The target is a YgjP-like metallopeptidase domain-containing protein.

Target sequence: MSNKEFKDRVLSWAKIINVNPKEIQIRKMKRKWASCSSNGRLSFNEELLCQSLEFIDYVIVHELLHLRYPTHNKMFKLMLDIYLKEAEKIK

Starting antibody Fv, numbered sequentially along each chain: VH: QVQLVQSGAEVKKPGASVKVSCKASGYTFTDYAMHWVRQAPGQGLEWMGRIFIEEGYKKYAPRLQDRVTMTRDTSTSTVYMELSSLRSEDTAVYYCASEVGRRYYWGQGTTVTVSS VL: DVVMTQSPLSLPVTLGQPASISCKSSQSVVTKQGSTYLNWFQQRPGQSPRRLIYQLSNRSPGVPDRFSGSGSGTDFTLKISRVEAEDVGVYYCLQDLHYPWLFGQGTRLEIK

Computed backbone of the complex, before any changes:
């Protein structure tokens, strides 16, 4: 997956989830797939682009959901499951 | 260095269950998926399913969905695959595998023999 | 389900000669944006599989450049430009776009 394809996919998911990341960055990271700054910048590990599409979507949805649900509470887990099922319809 | 170490070989009777373990090391266990793939003697590879370790979210091959269970223990960095109602067709080598970075890492395989 | 069909099932090859393995999918394994989720695995005798190629044409780290993947839509090819003795084994294609994931039935490469 190219950087452009990945960023487009993040934005597509952001629209579905109804969140607005301020910036999407792809960079080298050692210990994380993704992080979110306090001002809404999302950073993604460049190695994520080499993973399966299902795993790529899992990390994207997971990170975008934190813009609305800061902790892994009951609502976060429920919404994650809903959107991962939706991912099966989007290829 | 990434390493997946599986439990030892098992011999089972038809109708029993088997639980195979896969212990991960050398990477952040909770950040990745774990897949299970089996191979009957002289035959090809069959994907059995996967688990996303952090959330425990599972997906199983439809042909096995009623008989397979995947679980994980994050405190021991171990994934388990349990297959119930065993039959002779379940005789195979069972592999765990994880895509870490640009590589797929595989366990050494666990031979499960189902015989009467 | 996306059926993966390999040919040939058995491929005897002379050392130093090229080899070509075909894989066909019953449905496209390409996303709307053009990424192709087709992988090639090698299983040497008595060993666990290893991935050679991911996302159509990318070699995994440590895979020699004599291995190449290509194709489009539903038709894919793994090429070995010059077969070496260590290349003996079974080669599997795998699509990882659609649930469930399915391997091809395998191609056994042998030195004749």
């Amino acid at each position: 997956m190219s950087n452009k394809e990945f960023k487009d996919r993040v934005l597509s998911w952001a629209k579905i989830i109804n969140v607005n990341p301020k910036e999407i960055q792809i960079r080298k990271m050692k210990r994380k797939w993704a992080s979110c700054s306090s001002n809404g910048r999302l950073s993604f590990n460049e190695e994520l682009l080499c993973q399966s599409l299902e795993f790529i979507d899992y990390v994207i949805v997971h990170e975008l959901l934190h813009l609305r649900y800061p902790t892994h509470n009951k609502m976060f887990k429920l919404m994650l499951d809903i959107y991962l099922k939706e991912a099966e319809k989007i290829k | 260095q990434v390493q997946l170490v599986q439990s030892g070989a098992e011999v089972k009777k038809p109708g029993a269950s088997v639980k195979v373990s896969c212990k991960a090391s050398g990477y952040t266990f909770t950040d990745y998926a774990m897949h299970w793939v089996r191979q009957a003697p002289g035959q090809g590879l069959e994907w059995m399913g996967r688990i996303f370790i952090e959330e425990g979210y599972k997906k199983y091959a439809p042909r096995l969905q009623d008989r397979v269970t995947m679980t994980r223990d994050t405190s021991t960095s171990t994934v388990y695959m349990e297959l119930s109602s065993l039959r002779s067709e379940d005789t195979a080598v069972y592999y765990c595998a994880s895509e870490v970075g640009r590589r797929y890492y595989w366990g050494q395989g666990t031979t499960v023999t189902v015989s009467s | 389900d996306v059926v993966m069909t390999q040919s040939p099932l058995s491929l005897p090859v002379t050392l130093g000669q090229p080899a070509s393995i075909s894989c066909k999918s019953s449905q496209s394994v390409v996303t709307k944006q053009g990424s192709t989720y087709l992988n090639w695995f090698q299983q040497r005798p008595g060993q666990s599989p290893r991935r050679l190629i991911y996302q159509l044409s990318n070699r995994s780290p440590g895979v020699p450049d004599r291995f190449s993947g290509s194709g489009s839509g539903t038709d894919f090819t793994l090429k070995i430009s010059r077969v070496e003795a260590e290349d003996v084994g079974v080669y599997y294609c795998l699509q990882d776009l659609h649930y469930p994931w399915l391997f091809g039935q395998g191609t056994r490469l042998e030195i004749k």

All structures and binding effects here are computed estimates that await experimental confirmation.

Problem: Does combining heavy Phe52→Asn and Lys59→Ser with light Tyr54→Leu and Leu97→Phe compromise binding relative to the starting sequence?

Solution: Yes, predicted binding is severely compromised, and the start remains the parent sequence. In the parent, heavy Phe52 rests against target Glu54, Phe55 and Tyr58, while heavy Lys59 forms salt bridges with target Glu54 and Glu88. Removing that ring and charge may be costly, but the variant cannot be placed reliably.

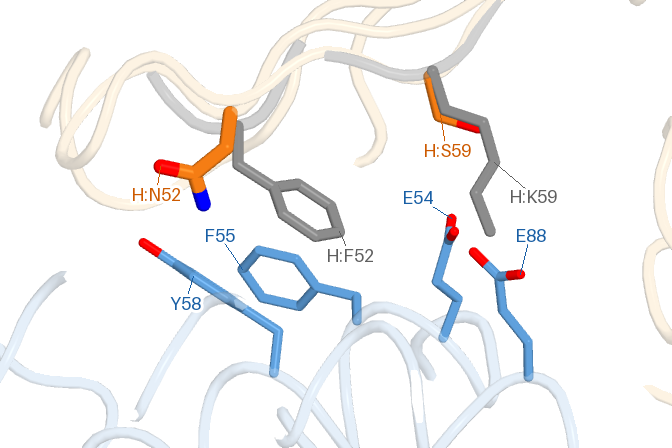
Heavy Phe52→Asn and Lys59→Ser are overlaid on the parent pose, with old side chains gray, new ones orange, and target Glu54, Phe55, Tyr58 and Glu88 blue. Dashes in these pictures mark polar contacts in a single prediction; the description keeps to bonds found in a majority of the models.

Problem: Following heavy Glu99→Gln and light Tyr99→Thr, how does binding compare with the parent sequence?

Solution: It is predicted to be better, and both replacements carry forward. Heavy Gln99 trades a hydrogen bond to the target Ser52 backbone for bonds with target Cys50 and Gln51. Light Thr99 grazes the target, where tyrosine has no steady contact. Shedding a negative charge may suit this acidic region, though neither replacement is tested alone.

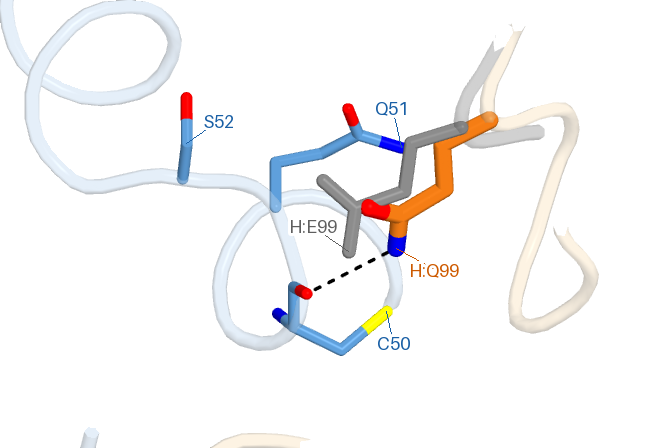
Heavy Glu99→Gln is shown with target Cys50, Gln51 and Ser52.

Problem: Does binding get worse or better with heavy Lys59→Met and Arg102→Trp plus light Tyr54→Phe and Gln55→Asn?

Solution: Far worse, by prediction. Heavy Met59 cannot form lysine's salt bridges, and the shorter light Asn55 loses hydrogen bonds to the backbone of target Met1 and Leu49. These losses plausibly outweigh heavy Trp102's added packing against target Glu47.

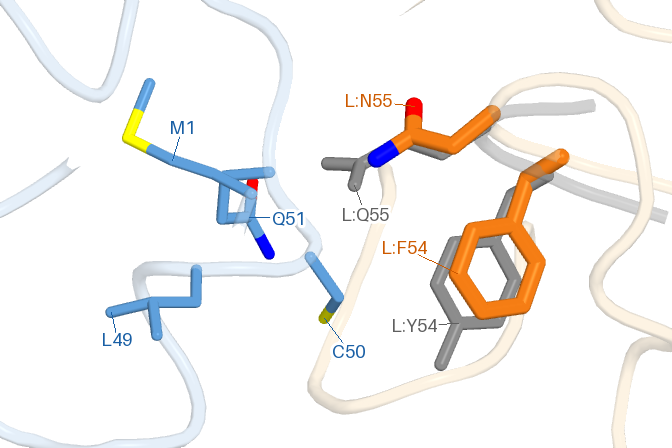
Light Gln55→Asn and Tyr54→Phe are shown with target Met1, Leu49, Cys50 and Gln51.

Problem: Do heavy Arg50→Leu and Tyr57→Phe with light Ser35→Arg and Tyr37→His make the antibody stickier?

Solution: No, it is modelled as much less sticky. Heavy position 50 loses its salt bridge to target Glu54, heavy 57 its hydrogen bond to target Asp81, and light 35 its hydrogen bond to target Glu5. Packing seems a poor substitute for pairing with these carboxylates.

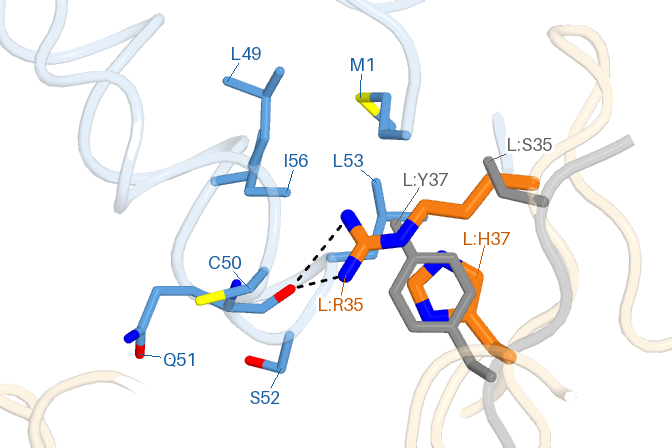
Light Ser35→Arg and Tyr37→His appear with target Met1, Ser52 and Leu53.

Problem: Is light His98→Tyr tolerated without loss of affinity?

Solution: Yes, predicted affinity is about unchanged. The larger ring turns a glancing contact with target Lys91 into packing, without evident benefit, and the parent sequence stays.

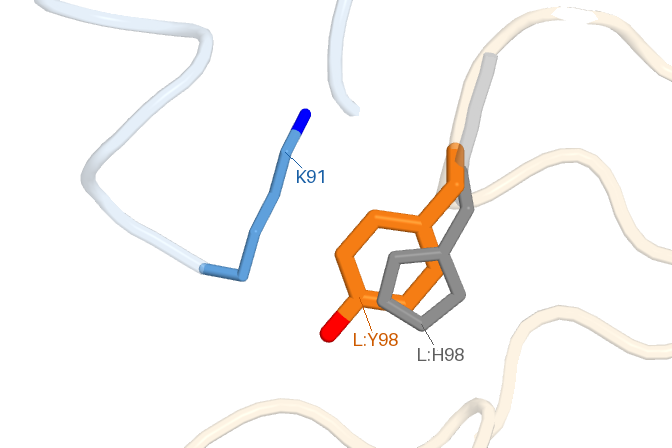
Light His98→Tyr is shown with target Lys91.

Problem: Does heavy Asp31→Asn compromise binding relative to the parent sequence?

Solution: No, it is predicted to match the parent, which is retained. Asparagine keeps the backbone hydrogen bond to target Trp33, and its amide adds one to the backbone of target Arg31, apparently worth little alone.

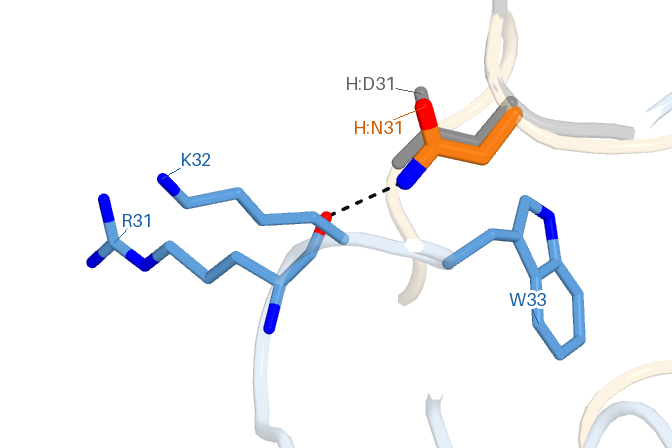
Heavy Asp31→Asn appears with target Arg31, Lys32 and Trp33.

Problem: Following heavy Asp31→Arg, how does the variant compare with the parent sequence?

Solution: It is expected to bind comparably and is not adopted. Arginine reaches the backbone of target Lys30 and lies against target Arg31 and Trp33. The charge reversal may be tolerated because this position's bond to target Trp33 uses its backbone.

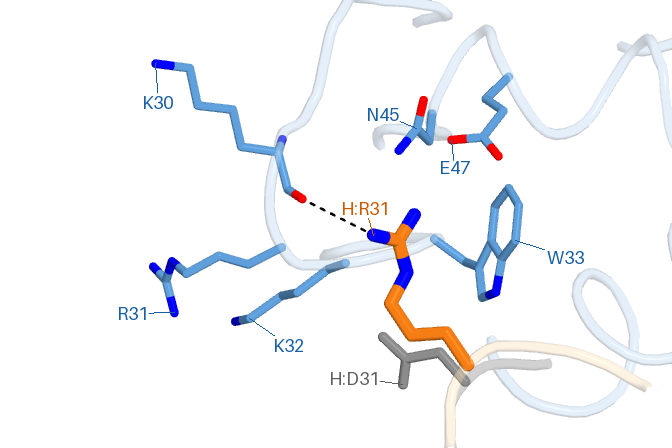
Heavy Asp31→Arg is shown with target Lys30, Arg31, Trp33 and Glu47.

Problem: Does binding get worse or better with heavy Asp31→Glu and Arg50→Met?

Solution: Worse, the prediction says. Heavy Glu31 preserves the bond to target Trp33, but neutral heavy Met50 merely rests against target Glu54. The lost salt bridge is the likelier cause.

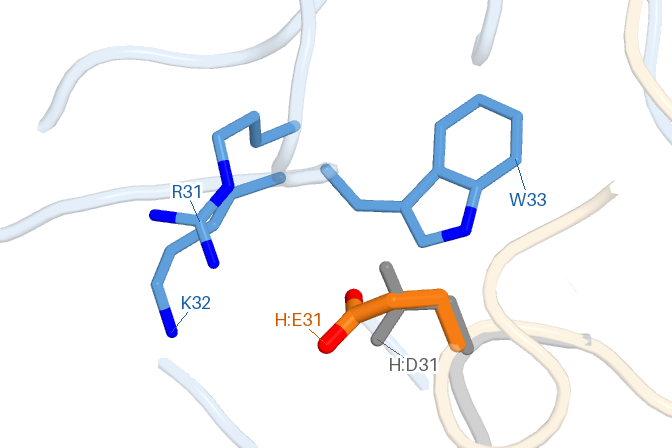
Heavy Asp31→Glu appears with target Arg31, Lys32 and Trp33.

Problem: Does heavy Tyr104→Asp make the antibody stickier?

Solution: Yes, it is predicted to be stickier and becomes the parent sequence. Neither residue contacts the target steadily, so direct contacts do not explain the gain. The effect may be indirect: heavy Glu55 and Tyr57 gain hydrogen bonds to target Tyr58 and Lys77, respectively, although other contacts lapse.

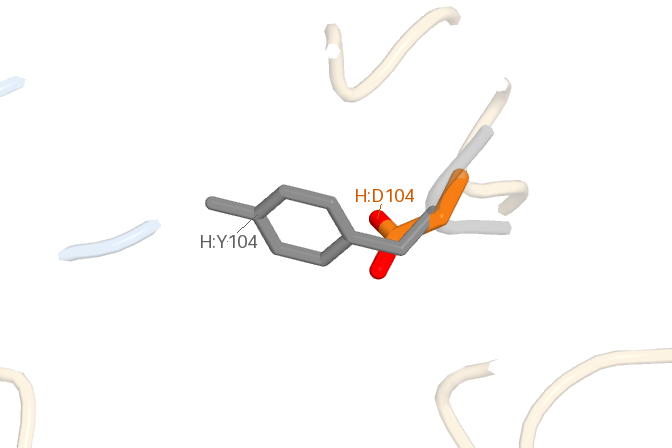
Heavy Tyr104→Asp is shown with no target residue close enough to draw.

Problem: Are heavy Tyr32→Arg, Arg50→Lys and Tyr57→Glu with light Gln33→Glu tolerated without loss of affinity?

Solution: No, computed affinity falls sharply, and no dependable pose emerges. In the parent, heavy Tyr32 meets target Trp33, heavy Tyr57 meets target Leu80, Asp81 and Leu84, and light Gln33 meets target Glu5. Two rings disappear, and the new glutamates could be repelled by neighbouring target acids.

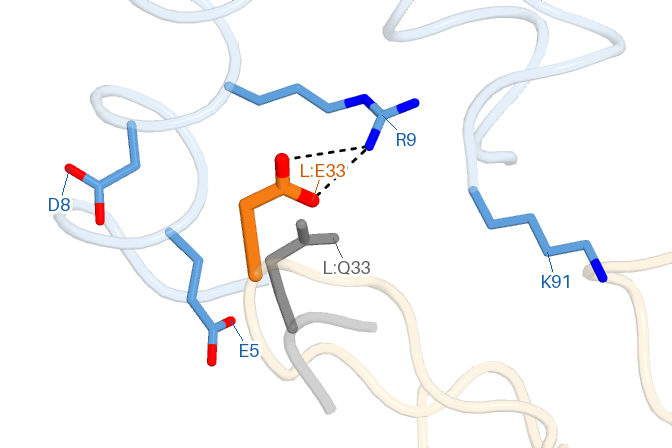
Light Gln33→Glu appears with target Glu5, Asp8, Arg9 and Lys91.

Problem: Do heavy Arg50→Lys and Gly101→Ile with light Thr31→Val and Tyr37→Thr compromise binding?

Solution: Yes, predicted binding suffers greatly. In the parent, heavy Gly101 bonds through its backbone to target Gln51, and light Tyr37 covers target Ser52 and Leu53. Losing that ring or altering the heavy Arg50 salt bridge might matter, but the variant's placement is too uncertain to tell.

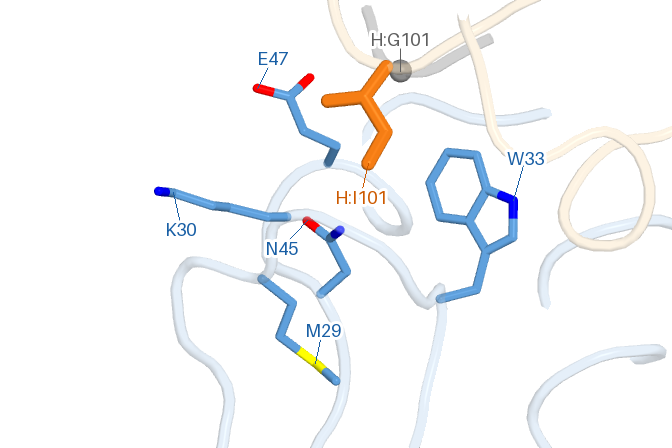
Heavy Gly101→Ile is shown with target Lys30, Trp33 and Glu47.

Problem: Following heavy Asp31→Asn, Arg50→Asn and Arg102→Lys plus light Tyr54→Lys, how does binding compare with the parent sequence?

Solution: It is predicted to be far worse. Heavy Asn50 offers target Glu54 only a hydrogen bond, heavy Lys102 loses arginine's salt bridge to target Glu46, and light Lys54 only brushes target Cys50, where tyrosine packs. The missing charge pairs probably contribute.

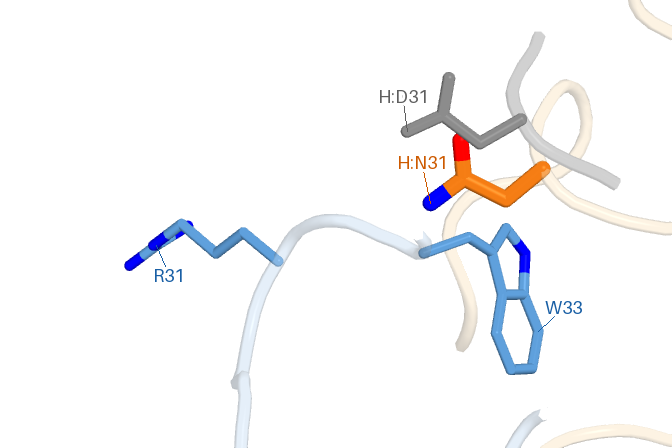
Heavy Asp31→Asn appears with target Arg31 and Trp33.

Problem: Does binding get worse or better with heavy Lys59→Arg and Gln99→Asn?

Solution: Worse, as modelled. Heavy Arg59 retains both salt bridges, and heavy Asn99 adds hydrogen bonds to target Gln51. Heavy Glu55 loses its bond to target Tyr58, but the contacts do not clearly explain the decline.

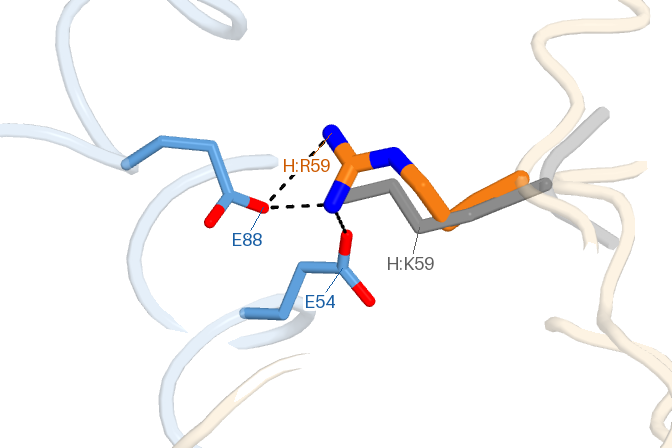
Heavy Lys59→Arg is shown with target Glu54 and Glu88.

Problem: Does heavy Gly101→Arg make the antibody stickier?

Solution: No, it is predicted to be about equally sticky, so glycine stays. The backbone bond to target Gln51 survives, and arginine reaches target Lys30 and Glu47. There seems to be room for a long side chain, but little reward.

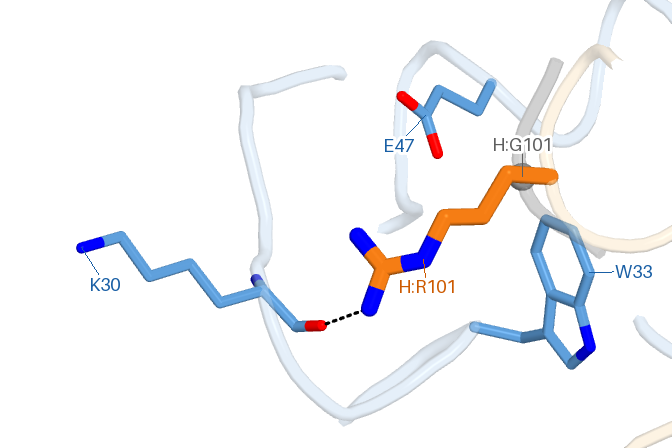
Heavy Gly101→Arg appears with target Lys30, Trp33 and Glu47.

Problem: Are heavy Asp31→Ile and Phe52→His with light Ser35→Asp and Trp101→Ser tolerated without loss of affinity?

Solution: No, much predicted affinity is lost. Heavy Ile31 and His52 keep their main partners. Light Asp35, however, puts a negative charge beside target Glu5 in place of a hydrogen bond, and light Ser101 loses tryptophan's packing against target Ser52. Both are plausible causes.

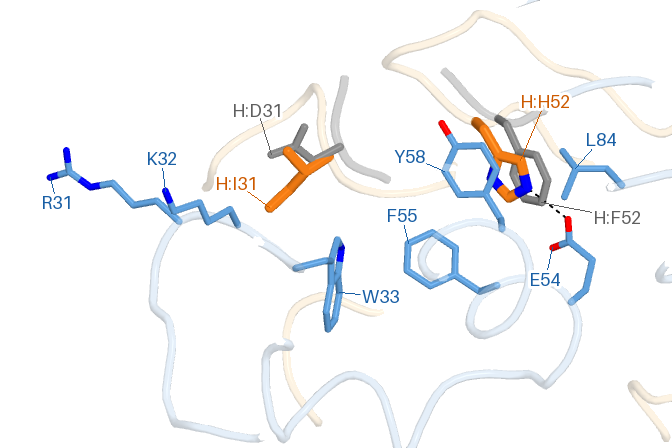
Heavy Phe52→His and Asp31→Ile are shown with target Lys32, Trp33, Glu54, Phe55 and Tyr58.

Problem: Do heavy Tyr32→Phe and light Ser35→Tyr compromise binding relative to the parent sequence?

Solution: Yes, the predicted loss is large. Heavy Phe32 still meets target Trp33, and light Tyr35 still bonds to target Glu5. Yet heavy Arg102 loses its salt bridge to target Glu46, and light Gln33 its packing against target Glu5. The added bulk or the missing hydroxyl may disturb these neighbours.

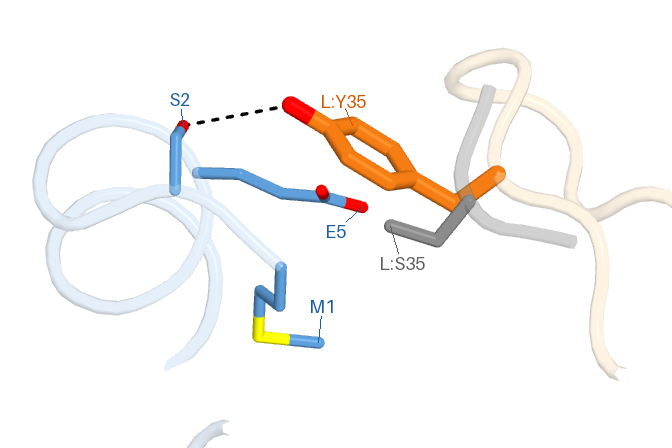
Light Ser35→Tyr appears with target Met1, Ser2 and Glu5.

Problem: Following heavy Thr28→Ile, how does the variant compare with the parent sequence?

Solution: Computed binding is comparable, and the parent stays. Isoleucine settles against target Arg31, which threonine only skims, but this seems too little to matter alone.

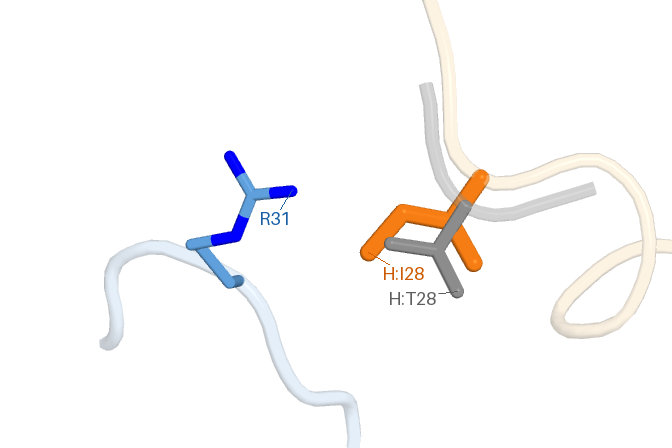
Heavy Thr28→Ile is shown with target Arg31.

Problem: Does binding get worse or better with heavy Thr28→Ile, Asp31→Asn and Tyr57→Leu plus light His98→Tyr?

Solution: Better, by prediction, and all four are kept. Heavy Ile28 and Asn31 add packing and a hydrogen bond at target Arg31, while light Tyr98 lies against target Lys91. Heavy Leu57 keeps contact with target Leu80 and Asp81 but gives up target Lys77 and Leu84. The other three replacements are each about neutral alone, so small gains may add up, or leucine may contribute.

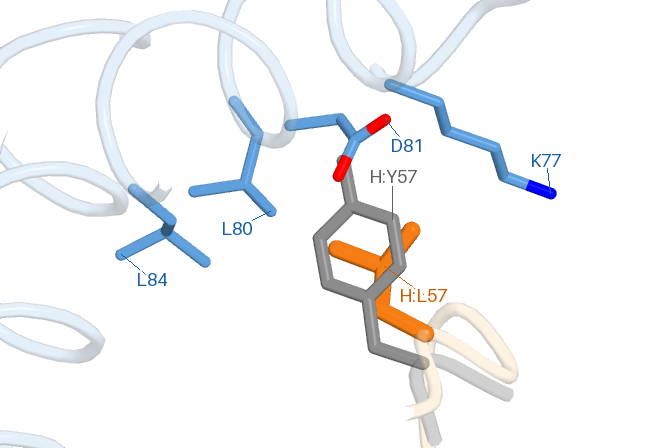
Heavy Tyr57→Leu appears with target Lys77, Leu80, Asp81 and Leu84.

This last variant is the best overall and is predicted to bind far better than the start. It carries heavy Thr28→Ile, Asp31→Asn, Tyr57→Leu, Glu99→Gln and Tyr104→Asp, with light His98→Tyr and Tyr99→Thr.

Final sequence: VH: QVQLVQSGAEVKKPGASVKVSCKASGYIFTNYAMHWVRQAPGQGLEWMGRIFIEEGLKKYAPRLQDRVTMTRDTSTSTVYMELSSLRSEDTAVYYCASQVGRRDYWGQGTTVTVSS VL: DVVMTQSPLSLPVTLGQPASISCKSSQSVVTKQGSTYLNWFQQRPGQSPRRLIYQLSNRSPGVPDRFSGSGSGTDFTLKISRVEAEDVGVYYCLQDLYTPWLFGQGTRLEIK

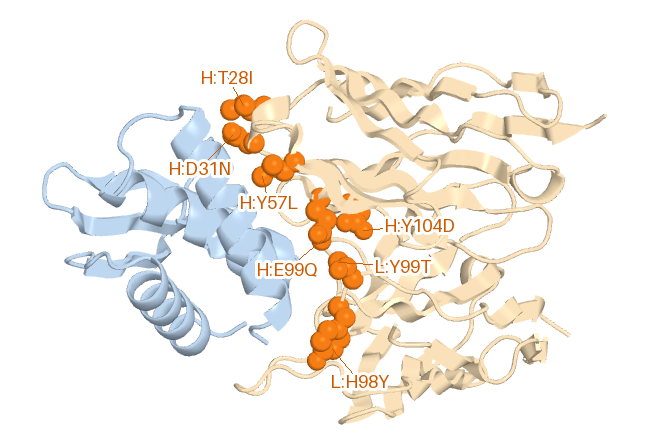
The final complex shows the target in pale blue, the antibody in pale orange, and side chains that differ from the start as orange spheres.

The predictions favor positive charges facing the target's acids: heavy Arg50 at target Glu54, heavy Lys59 at target Glu54 and Glu88, and heavy Arg102 at target Glu46 and Glu47. They favor aromatic packing from heavy Tyr32 at target Trp33, heavy Phe52 at target Phe55 and Tyr58, and light Tyr37, Tyr54 and Trp101 along target Cys50 to Leu53. Neutral polar side chains complete the core, with small light Ser35 at target Glu5, and light Gln55 and heavy Gln99 around target Gln51. Heavy Asp104 helps without steady contact, while heavy 28, heavy 31 and light 98 tolerate change.

The predictions disfavor replacing heavy Arg50, stripping the core rings, and placing acids or extra bulk beside target Glu5. Most of these preferences are inferred from combined replacements, so each position's share remains uncertain.